The antibody Fv studied here covers a patch of ferrous iron transport protein A from Spirochaetota, formed by one face of a helix, neighbouring strands and the loops around them. All structures and binding effects described are computed predictions, not experimental measurements.

Target sequence: MSLEALEKGKRAVVARIEGGLYAREKLLELGVVPGVPVRKLQGGRNGTVLVEVLGSQVMIGHGLAAKVMLG

Starting design: VH: EVQLVESGAEVKKPGSSVKVSCMASGGSFRLSIISWVRQAPGQGLEWMGGILIIKGITNYAQKFQGRVTITADASTSTVYMELSSLRSEDTAVYYCARDNDLYSPDTWTFGMGVWGQGTTVTVSS VL: QSALTQPASLSGSPGQSITISCSGSSSDVGSLYLLSWYQQHPGKAPKLIIYDVSNRPSGVSDRLSGSKSGTTASLTISGLQAEDEADYYCSSVAGPFATVFGGGTKLTVL

Modelled complex:
Amino acid sequence: MSLEALEKGKRAVVARIEGGLYAREKLLELGVVPGVPVRKLQGGRNGTVLVEVLGSQVMIGHGLAAKVMLG
Amino acid sequence: EVQLVESGAEVKKPGSSVKVSCMASGGSFRLSIISWVRQAPGQGLEWMGGILIIKGITNYAQKFQGRVTITADASTSTVYMELSSLRSEDTAVYYCARDNDLYSPDTWTFGMGVWGQGTTVTVSS
Amino acid sequence: QSALTQPASLSGSPGQSITISCSGSSSDVGSLYLLSWYQQHPGKAPKLIIYDVSNRPSGVSDRLSGSKSGTTASLTISGLQAEDEADYYCSSVAGPFATVFGGGTKLTVL
């Protein structure tokens, strides 16, 4: 299950990043890395997702969120 | 090839502090999560804390909260672990480990795949 | 007492298969998030042999396999060999890059 598919209000732990180097670096800079818990605060189907990660709220594009696999 | 080299063995008195260094070579230091794990003689592995280098964010095991500080120096690609108020039960081998690998063929995931050689810290009066 | 429970010791004969268990006992580790296994020979640093339950890093023998059912993970070593004699630790994520290790299993090959 990807971060893009996670239900609003649910928590999960990032298990792996499935993407090229660009996706991996962008997600790392946002603190969305394997071993980090995330909680989905909002998510539009064609828009960005809003997540809580490492005490901050971050916006993640739909395409990047689909590359974040949850455990 | 990623390698982690730790500073040399230390002998300390109770009540003092120790600061162990872990210098990374190869791979990208900026893109690392570095953990510190200790092992007392004849005992198991114990996670102490870790640092997400790029954001400078640390997390510590509750047992060590208030006594351990993990810092990084990007200019030297070195992570430090300082443990204060040492007691005899802090005698252990202290390992640093890298727990992510952006260049792994097995997809980027979590697991301590690269370890330092270990630093023996002996606390005795 | 670790929140991840492993048997303290196990033994097997060369050629046999052996299974080491790792059970989560709390809400933080009962889901066994990113469950990993480490092998440690005497005097050496631990070596990652299984990550995320069942995946092997490059260079790890296919005789080693991992699985999970409910709150218990298992490491199976088939075709047991002398070099498999070591200490084995499971680990799980219990917070932001926070790791909990099991107590370890000493495997003896007789």

The prefixes H: and L: mark the binder's heavy and light chains, and unprefixed residues belong to the target. Numbering is sequential along each chain. Each variant is made from and compared with the baseline, the best design so far.

## Variant 1: H:52

Problem: What follows from changing L to R at position H:52, in CDR-H2?

Solution: The variant ranks far lower and is dropped. H:L52 lies at the edge of contact with L28, G31 and L54, whereas arginine yields no reliable model of the complex. A long, charged side chain probably fits poorly against this nonpolar patch.

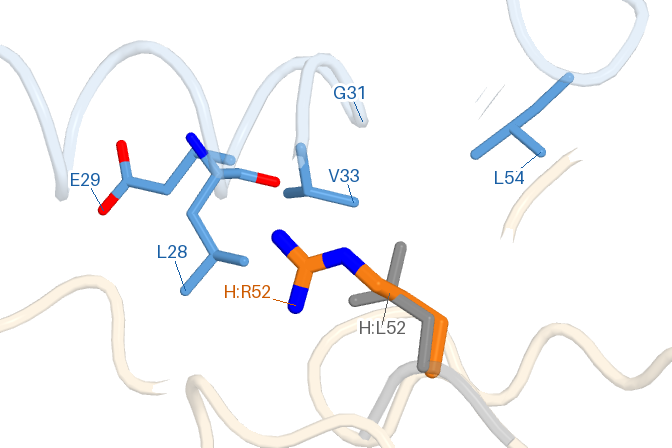
L to R at H:52, laid onto the baseline pose near L28, G31 and L54, with the old side chain gray, the new one orange and target residues blue. Here and below, any dashes link polar atoms that lie close in one sampled model; the text counts only contacts that most of the models share.

## Variant 2: H:108

Problem: How does W to M at position H:108, in CDR-H3, affect the prediction?

Solution: Predicted affinity rises, and H:M108 enters the baseline. Tryptophan rests against I17, R24, L28, V33 and P34, with a backbone-to-backbone hydrogen bond to I17. Methionine keeps all of this except the V33 contact. A hydrophobic side chain less bulky than tryptophan may settle here more easily.

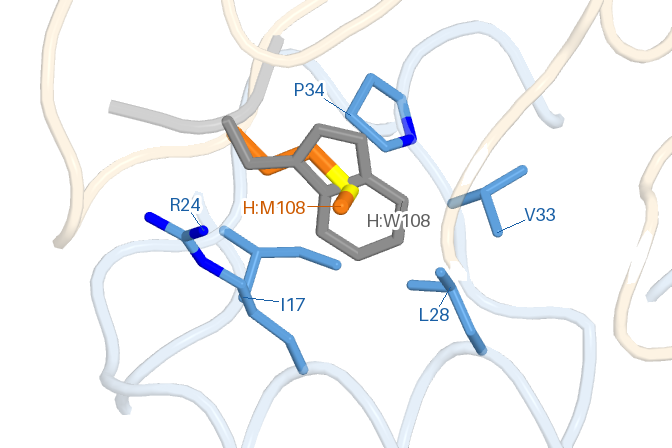
W to M at H:108, with I17, R24, L28, V33 and P34.

## Variant 3: H:52

Problem: How does the design fare with L to D at position H:52?

Solution: It comes out far behind in the prediction, so leucine stays. In this baseline H:L52 sits against V33, which aspartate only grazes. The H:R30 salt bridge to E29 and the H:T109 hydrogen bond to the A15 backbone also disappear. Since both charges fare badly, the site appears to prefer a nonpolar residue.

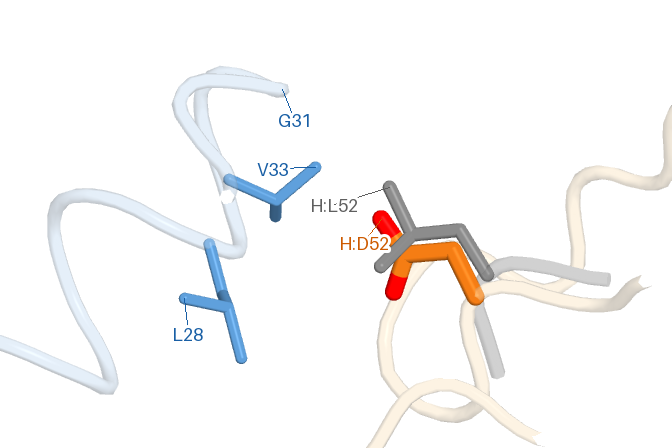
L to D at H:52, with L28, G31 and V33.

## Variant 4: H:55

Problem: What is the effect of K to D at position H:55, in CDR-H2?

Solution: Predicted binding is reduced, and the baseline stands. Lysine lies along E29 and hydrogen bonds to its backbone. Aspartate hardly reaches L28 or E29. It is too short to do the same job, and its negative charge is probably unwelcome beside a glutamate.

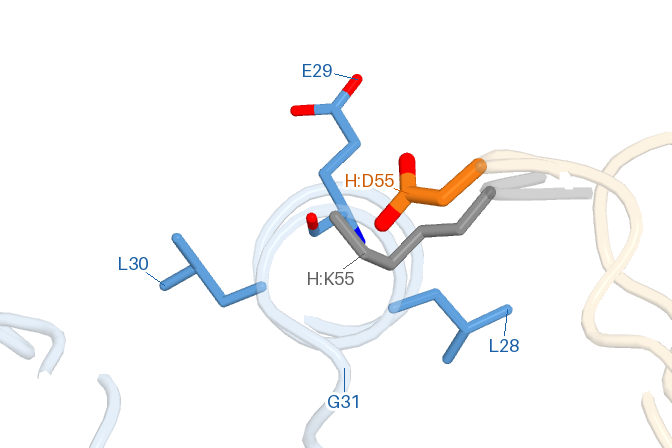
K to D at H:55, with L28, E29, L30 and G31.

## Variant 5: L:93

Problem: Where does V to S at position L:93, in CDR-L3, leave the design?

Solution: Predicted binding is essentially unchanged, and valine is retained. L:V93 presses on G35, while serine only brushes it, and H:F110 also loses its hold on G35. These particular contacts seem to contribute little.

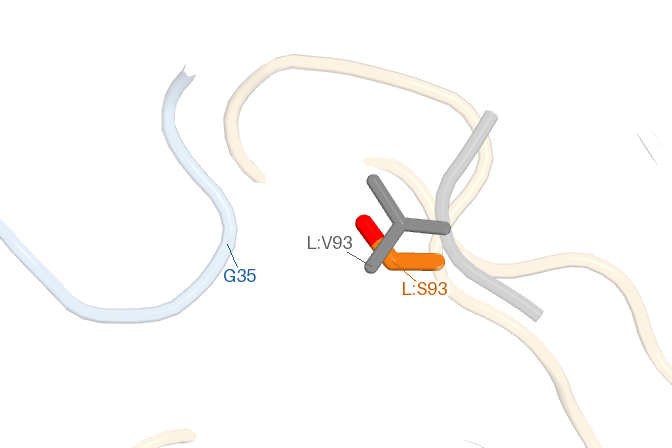
V to S at L:93, with G35.

## Variant 6: L:97

Problem: What happens with F to P at position L:97, in CDR-L3?

Solution: The variant is inferior by the score and is set aside. Phenylalanine lightly touches G35, V36 and L54. Proline makes no lasting target contact, and neighbouring L:P96 comes away from L54. A second proline in a row may reshape the loop, and it lacks the backbone NH that could bond to the target.

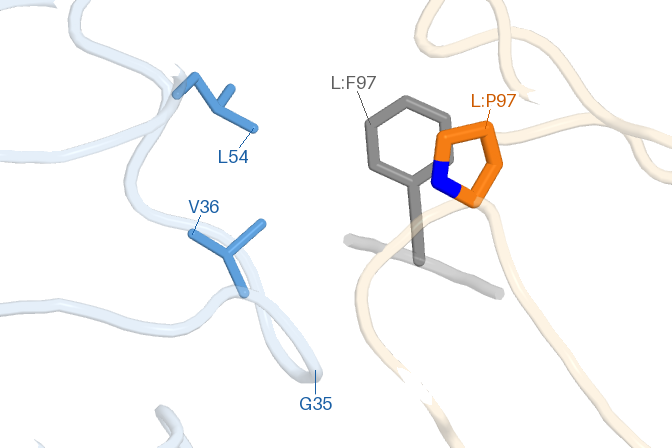
F to P at L:97, with G35, V36 and L54.

## Variant 7: H:108

Problem: How does M to G at position H:108 compare with the baseline?

Solution: It ranks lower, so methionine remains. Glycine preserves the backbone bond to I17 but gives up the packing against I17, R24, L28 and P34. Nearby, H:D106 loses its backbone bond to G19, H:T107 its contact with R16, and H:T109 its bond to A15, although L:Y33 gains G71. The side chain probably both fills this site and steadies the loop.

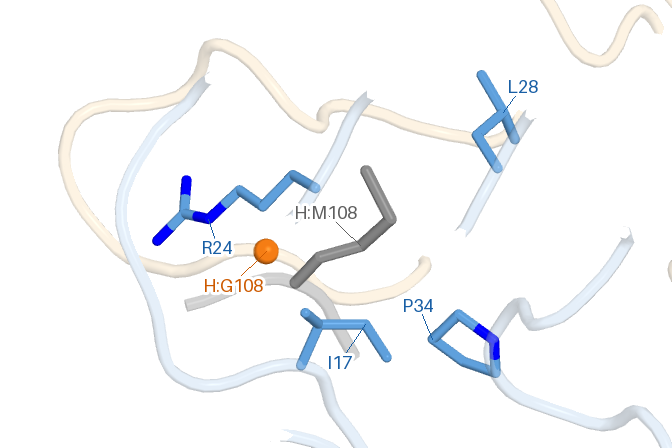
M to G at H:108, with I17, R24, L28 and P34.

## Variant 8: H:109

Problem: What does T to Q at position H:109, in CDR-H3, do?

Solution: Predicted affinity falls, and the mutation is discarded. Threonine hydrogen bonds to the A15 backbone, whereas glutamine leans on R16 instead. Glutamine is also polar, but its longer reach probably carries the bonding group past A15.

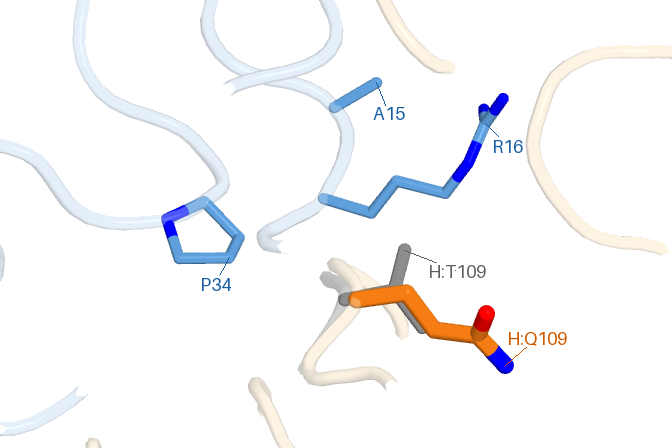
T to Q at H:109, with A15, R16 and P34.

## Variant 9: H:110

Problem: What follows from F to L at position H:110, in CDR-H3?

Solution: The variant comes out ahead in the prediction, and H:L110 joins H:M108 in the baseline. Phenylalanine covers P34 and G35, and leucine keeps only P34. Elsewhere, H:L102 now meets R24, and L:F97 settles against V33 and V36. The smaller hydrophobic residue may let the surrounding loops close in.

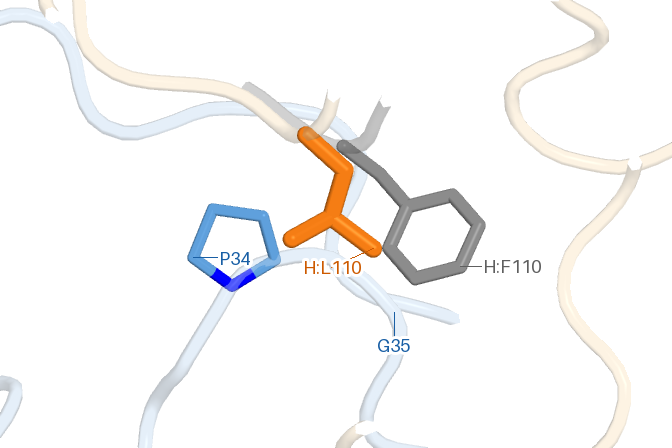
F to L at H:110, with P34 and G35.

## Variant 10: L:34

Problem: How does the design respond to L to H at position L:34, in CDR-L1?

Solution: Predicted binding is sharply reduced, so leucine is kept. L:L34 nestles against A15 and P34. Histidine retains P34 and trades the A15 packing for a hydrogen bond to that residue's backbone. Meanwhile, H:K55 no longer lies against E29, nor H:T109 against R16. The new bond apparently cannot make up for a poorer nonpolar fit.

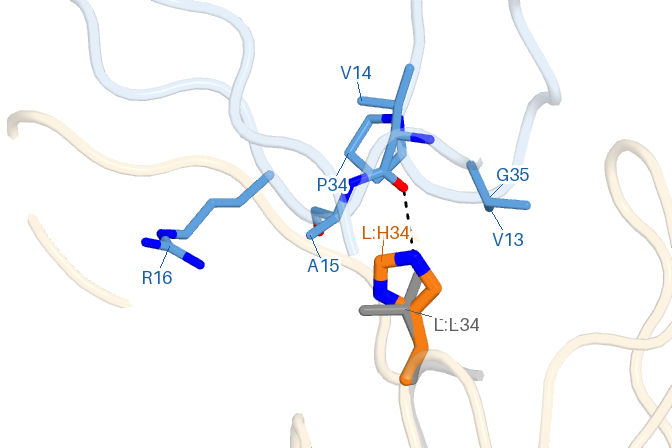
L to H at L:34, with V13, A15, R16 and P34.

## Variant 11: H:52

Problem: With H:M108 and H:L110 in place, what is the effect of L to R at position H:52?

Solution: The variant is far inferior by the score and is not carried forward. Leucine now rests on L28 and V33, and arginine again leaves the pose uncertain. The likely mismatch between charge and a hydrophobic surface survives the changes in CDR-H3.

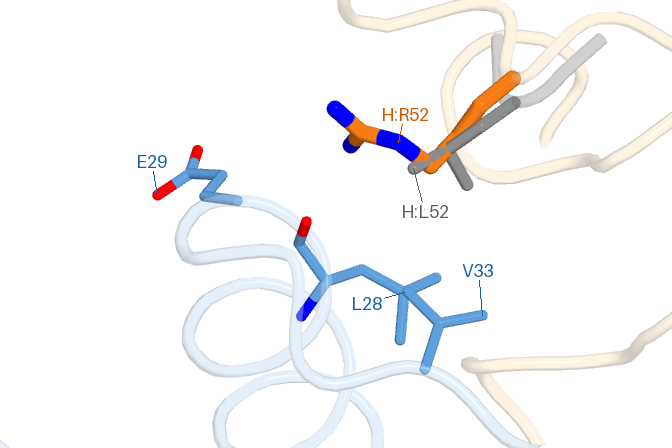
L to R at H:52, laid onto the baseline pose, with L28, E29 and V33.

## Variant 12: H:33

Problem: What happens with I to Y at position H:33, in CDR-H1?

Solution: The variant ranks about level, and the baseline keeps isoleucine. H:I33 just skims V33, and tyrosine has no persistent target contact. H:L52 loses V33, while L:P96 shifts from L54 to P37. A large aromatic residue seems tolerated here without adding anything.

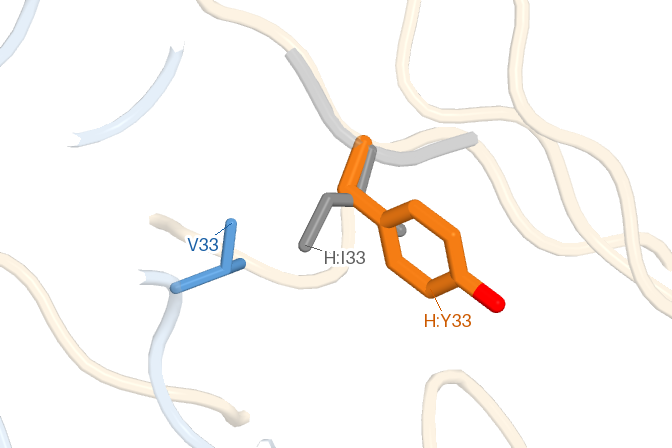
I to Y at H:33, with V33.

## Variant 13: H:108

Problem: How does M to F at position H:108 affect the ranking?

Solution: The variant ranks higher, and H:F108 passes into the baseline. Both residues make the backbone bond to I17 and lie against I17, R24 and L28, while the H:D106 backbone bond to G19 is lost. The contacts do not explain the gain. Perhaps a rigid ring, smaller than tryptophan's, fills the space better than flexible methionine.

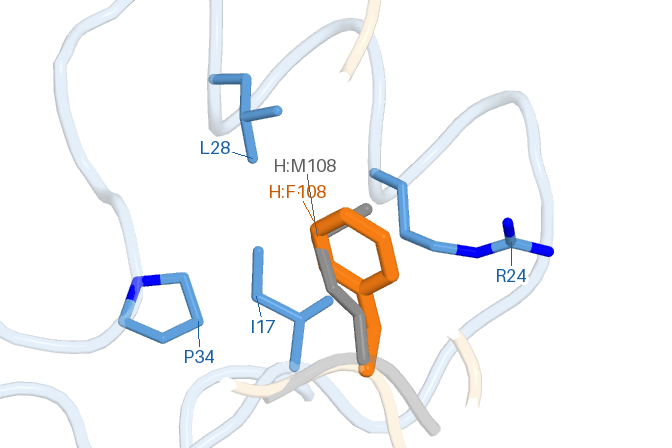
M to F at H:108, with I17, R24, L28 and P34.

## Variant 14: H:33

Problem: What does I to S at position H:33 do?

Solution: Predicted affinity falls steeply, and isoleucine stays. Serine gives up only a faint touch on V33. L:V93 leaves G35, L:P96 moves from L54 to P37, and H:F108 gains P34. These shifts hardly account for so large a drop. Because tyrosine is tolerated, bulk here may support the binder's own loops.

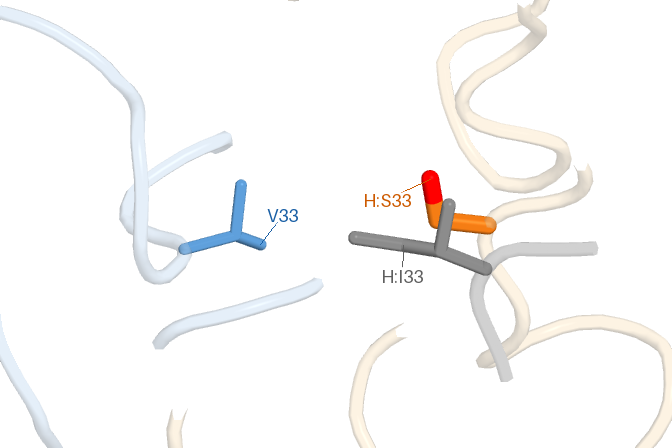
I to S at H:33, with V33.

## Variant 15: H:109

Problem: How does the design fare with T to I at position H:109?

Solution: It ranks far lower and is dropped. Isoleucine keeps threonine's contact with R16 but has no hydroxyl to bond with the A15 backbone. H:P105 gains a backbone hydrogen bond to R24, H:D106 regains G19, and H:F108 reaches P34, while H:L102 loses R24 and L:F97 loses L54. Both glutamine and isoleucine forfeit the A15 bond, which suggests that it matters.

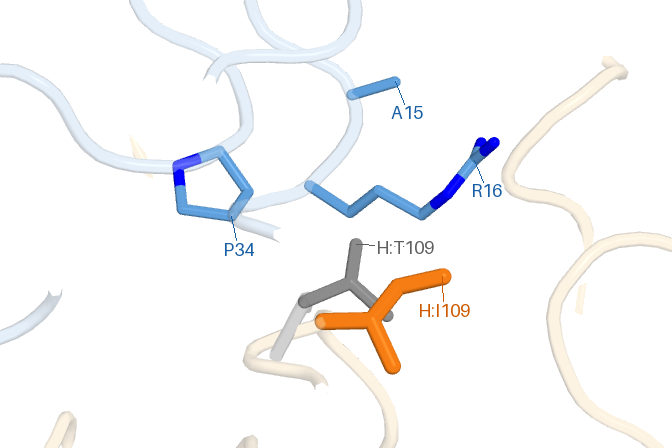
T to I at H:109, with A15, R16 and P34.

## What the target wants

The best design is variant 13, carrying W to F at position H:108 and F to L at position H:110. It ranks far higher than the start, with a confidently predicted interface.

Final design: VH: EVQLVESGAEVKKPGSSVKVSCMASGGSFRLSIISWVRQAPGQGLEWMGGILIIKGITNYAQKFQGRVTITADASTSTVYMELSSLRSEDTAVYYCARDNDLYSPDTFTLGMGVWGQGTTVTVSS VL: QSALTQPASLSGSPGQSITISCSGSSSDVGSLYLLSWYQQHPGKAPKLIIYDVSNRPSGVSDRLSGSKSGTTASLTISGLQAEDEADYYCSSVAGPFATVFGGGTKLTVL

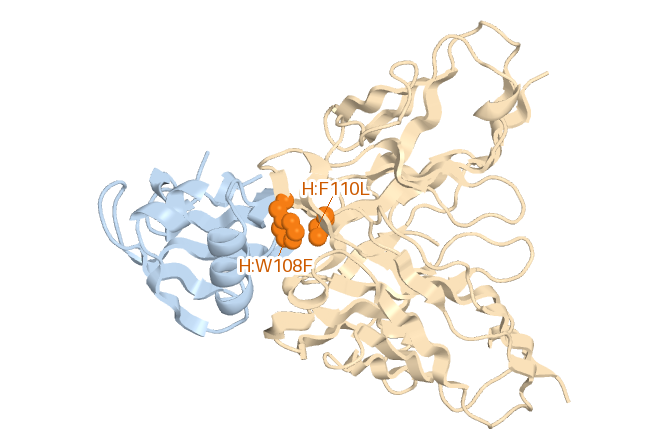
The whole final complex, with the target pale blue, the binder pale orange and side chains that differ from the start as orange spheres.

The predictions favor an interface centred on CDR-H3. Position H:108 bonds to the I17 backbone and needs a substantial hydrophobic side chain against I17, R24 and L28, with phenylalanine the best of those tried. H:109 suits threonine, whose short polar side chain reaches the A15 backbone, and H:110 prefers leucine to phenylalanine over P34.

Around this core, the models favor leucine at H:52 against V33, leucine at L:34 against A15 and P34, phenylalanine at L:97 and a sizeable residue at H:33. The acidic helix face pairs with basic residues: H:K55 meets E29, and the untested H:R30 forms salt bridges with E25 and E29. L:93 tolerates serine.

The predictions argue against charge at H:52, aspartate at H:55, histidine at L:34, proline at L:97, very small residues at H:33 or H:108, and replacements at H:109 that give up the bond to A15.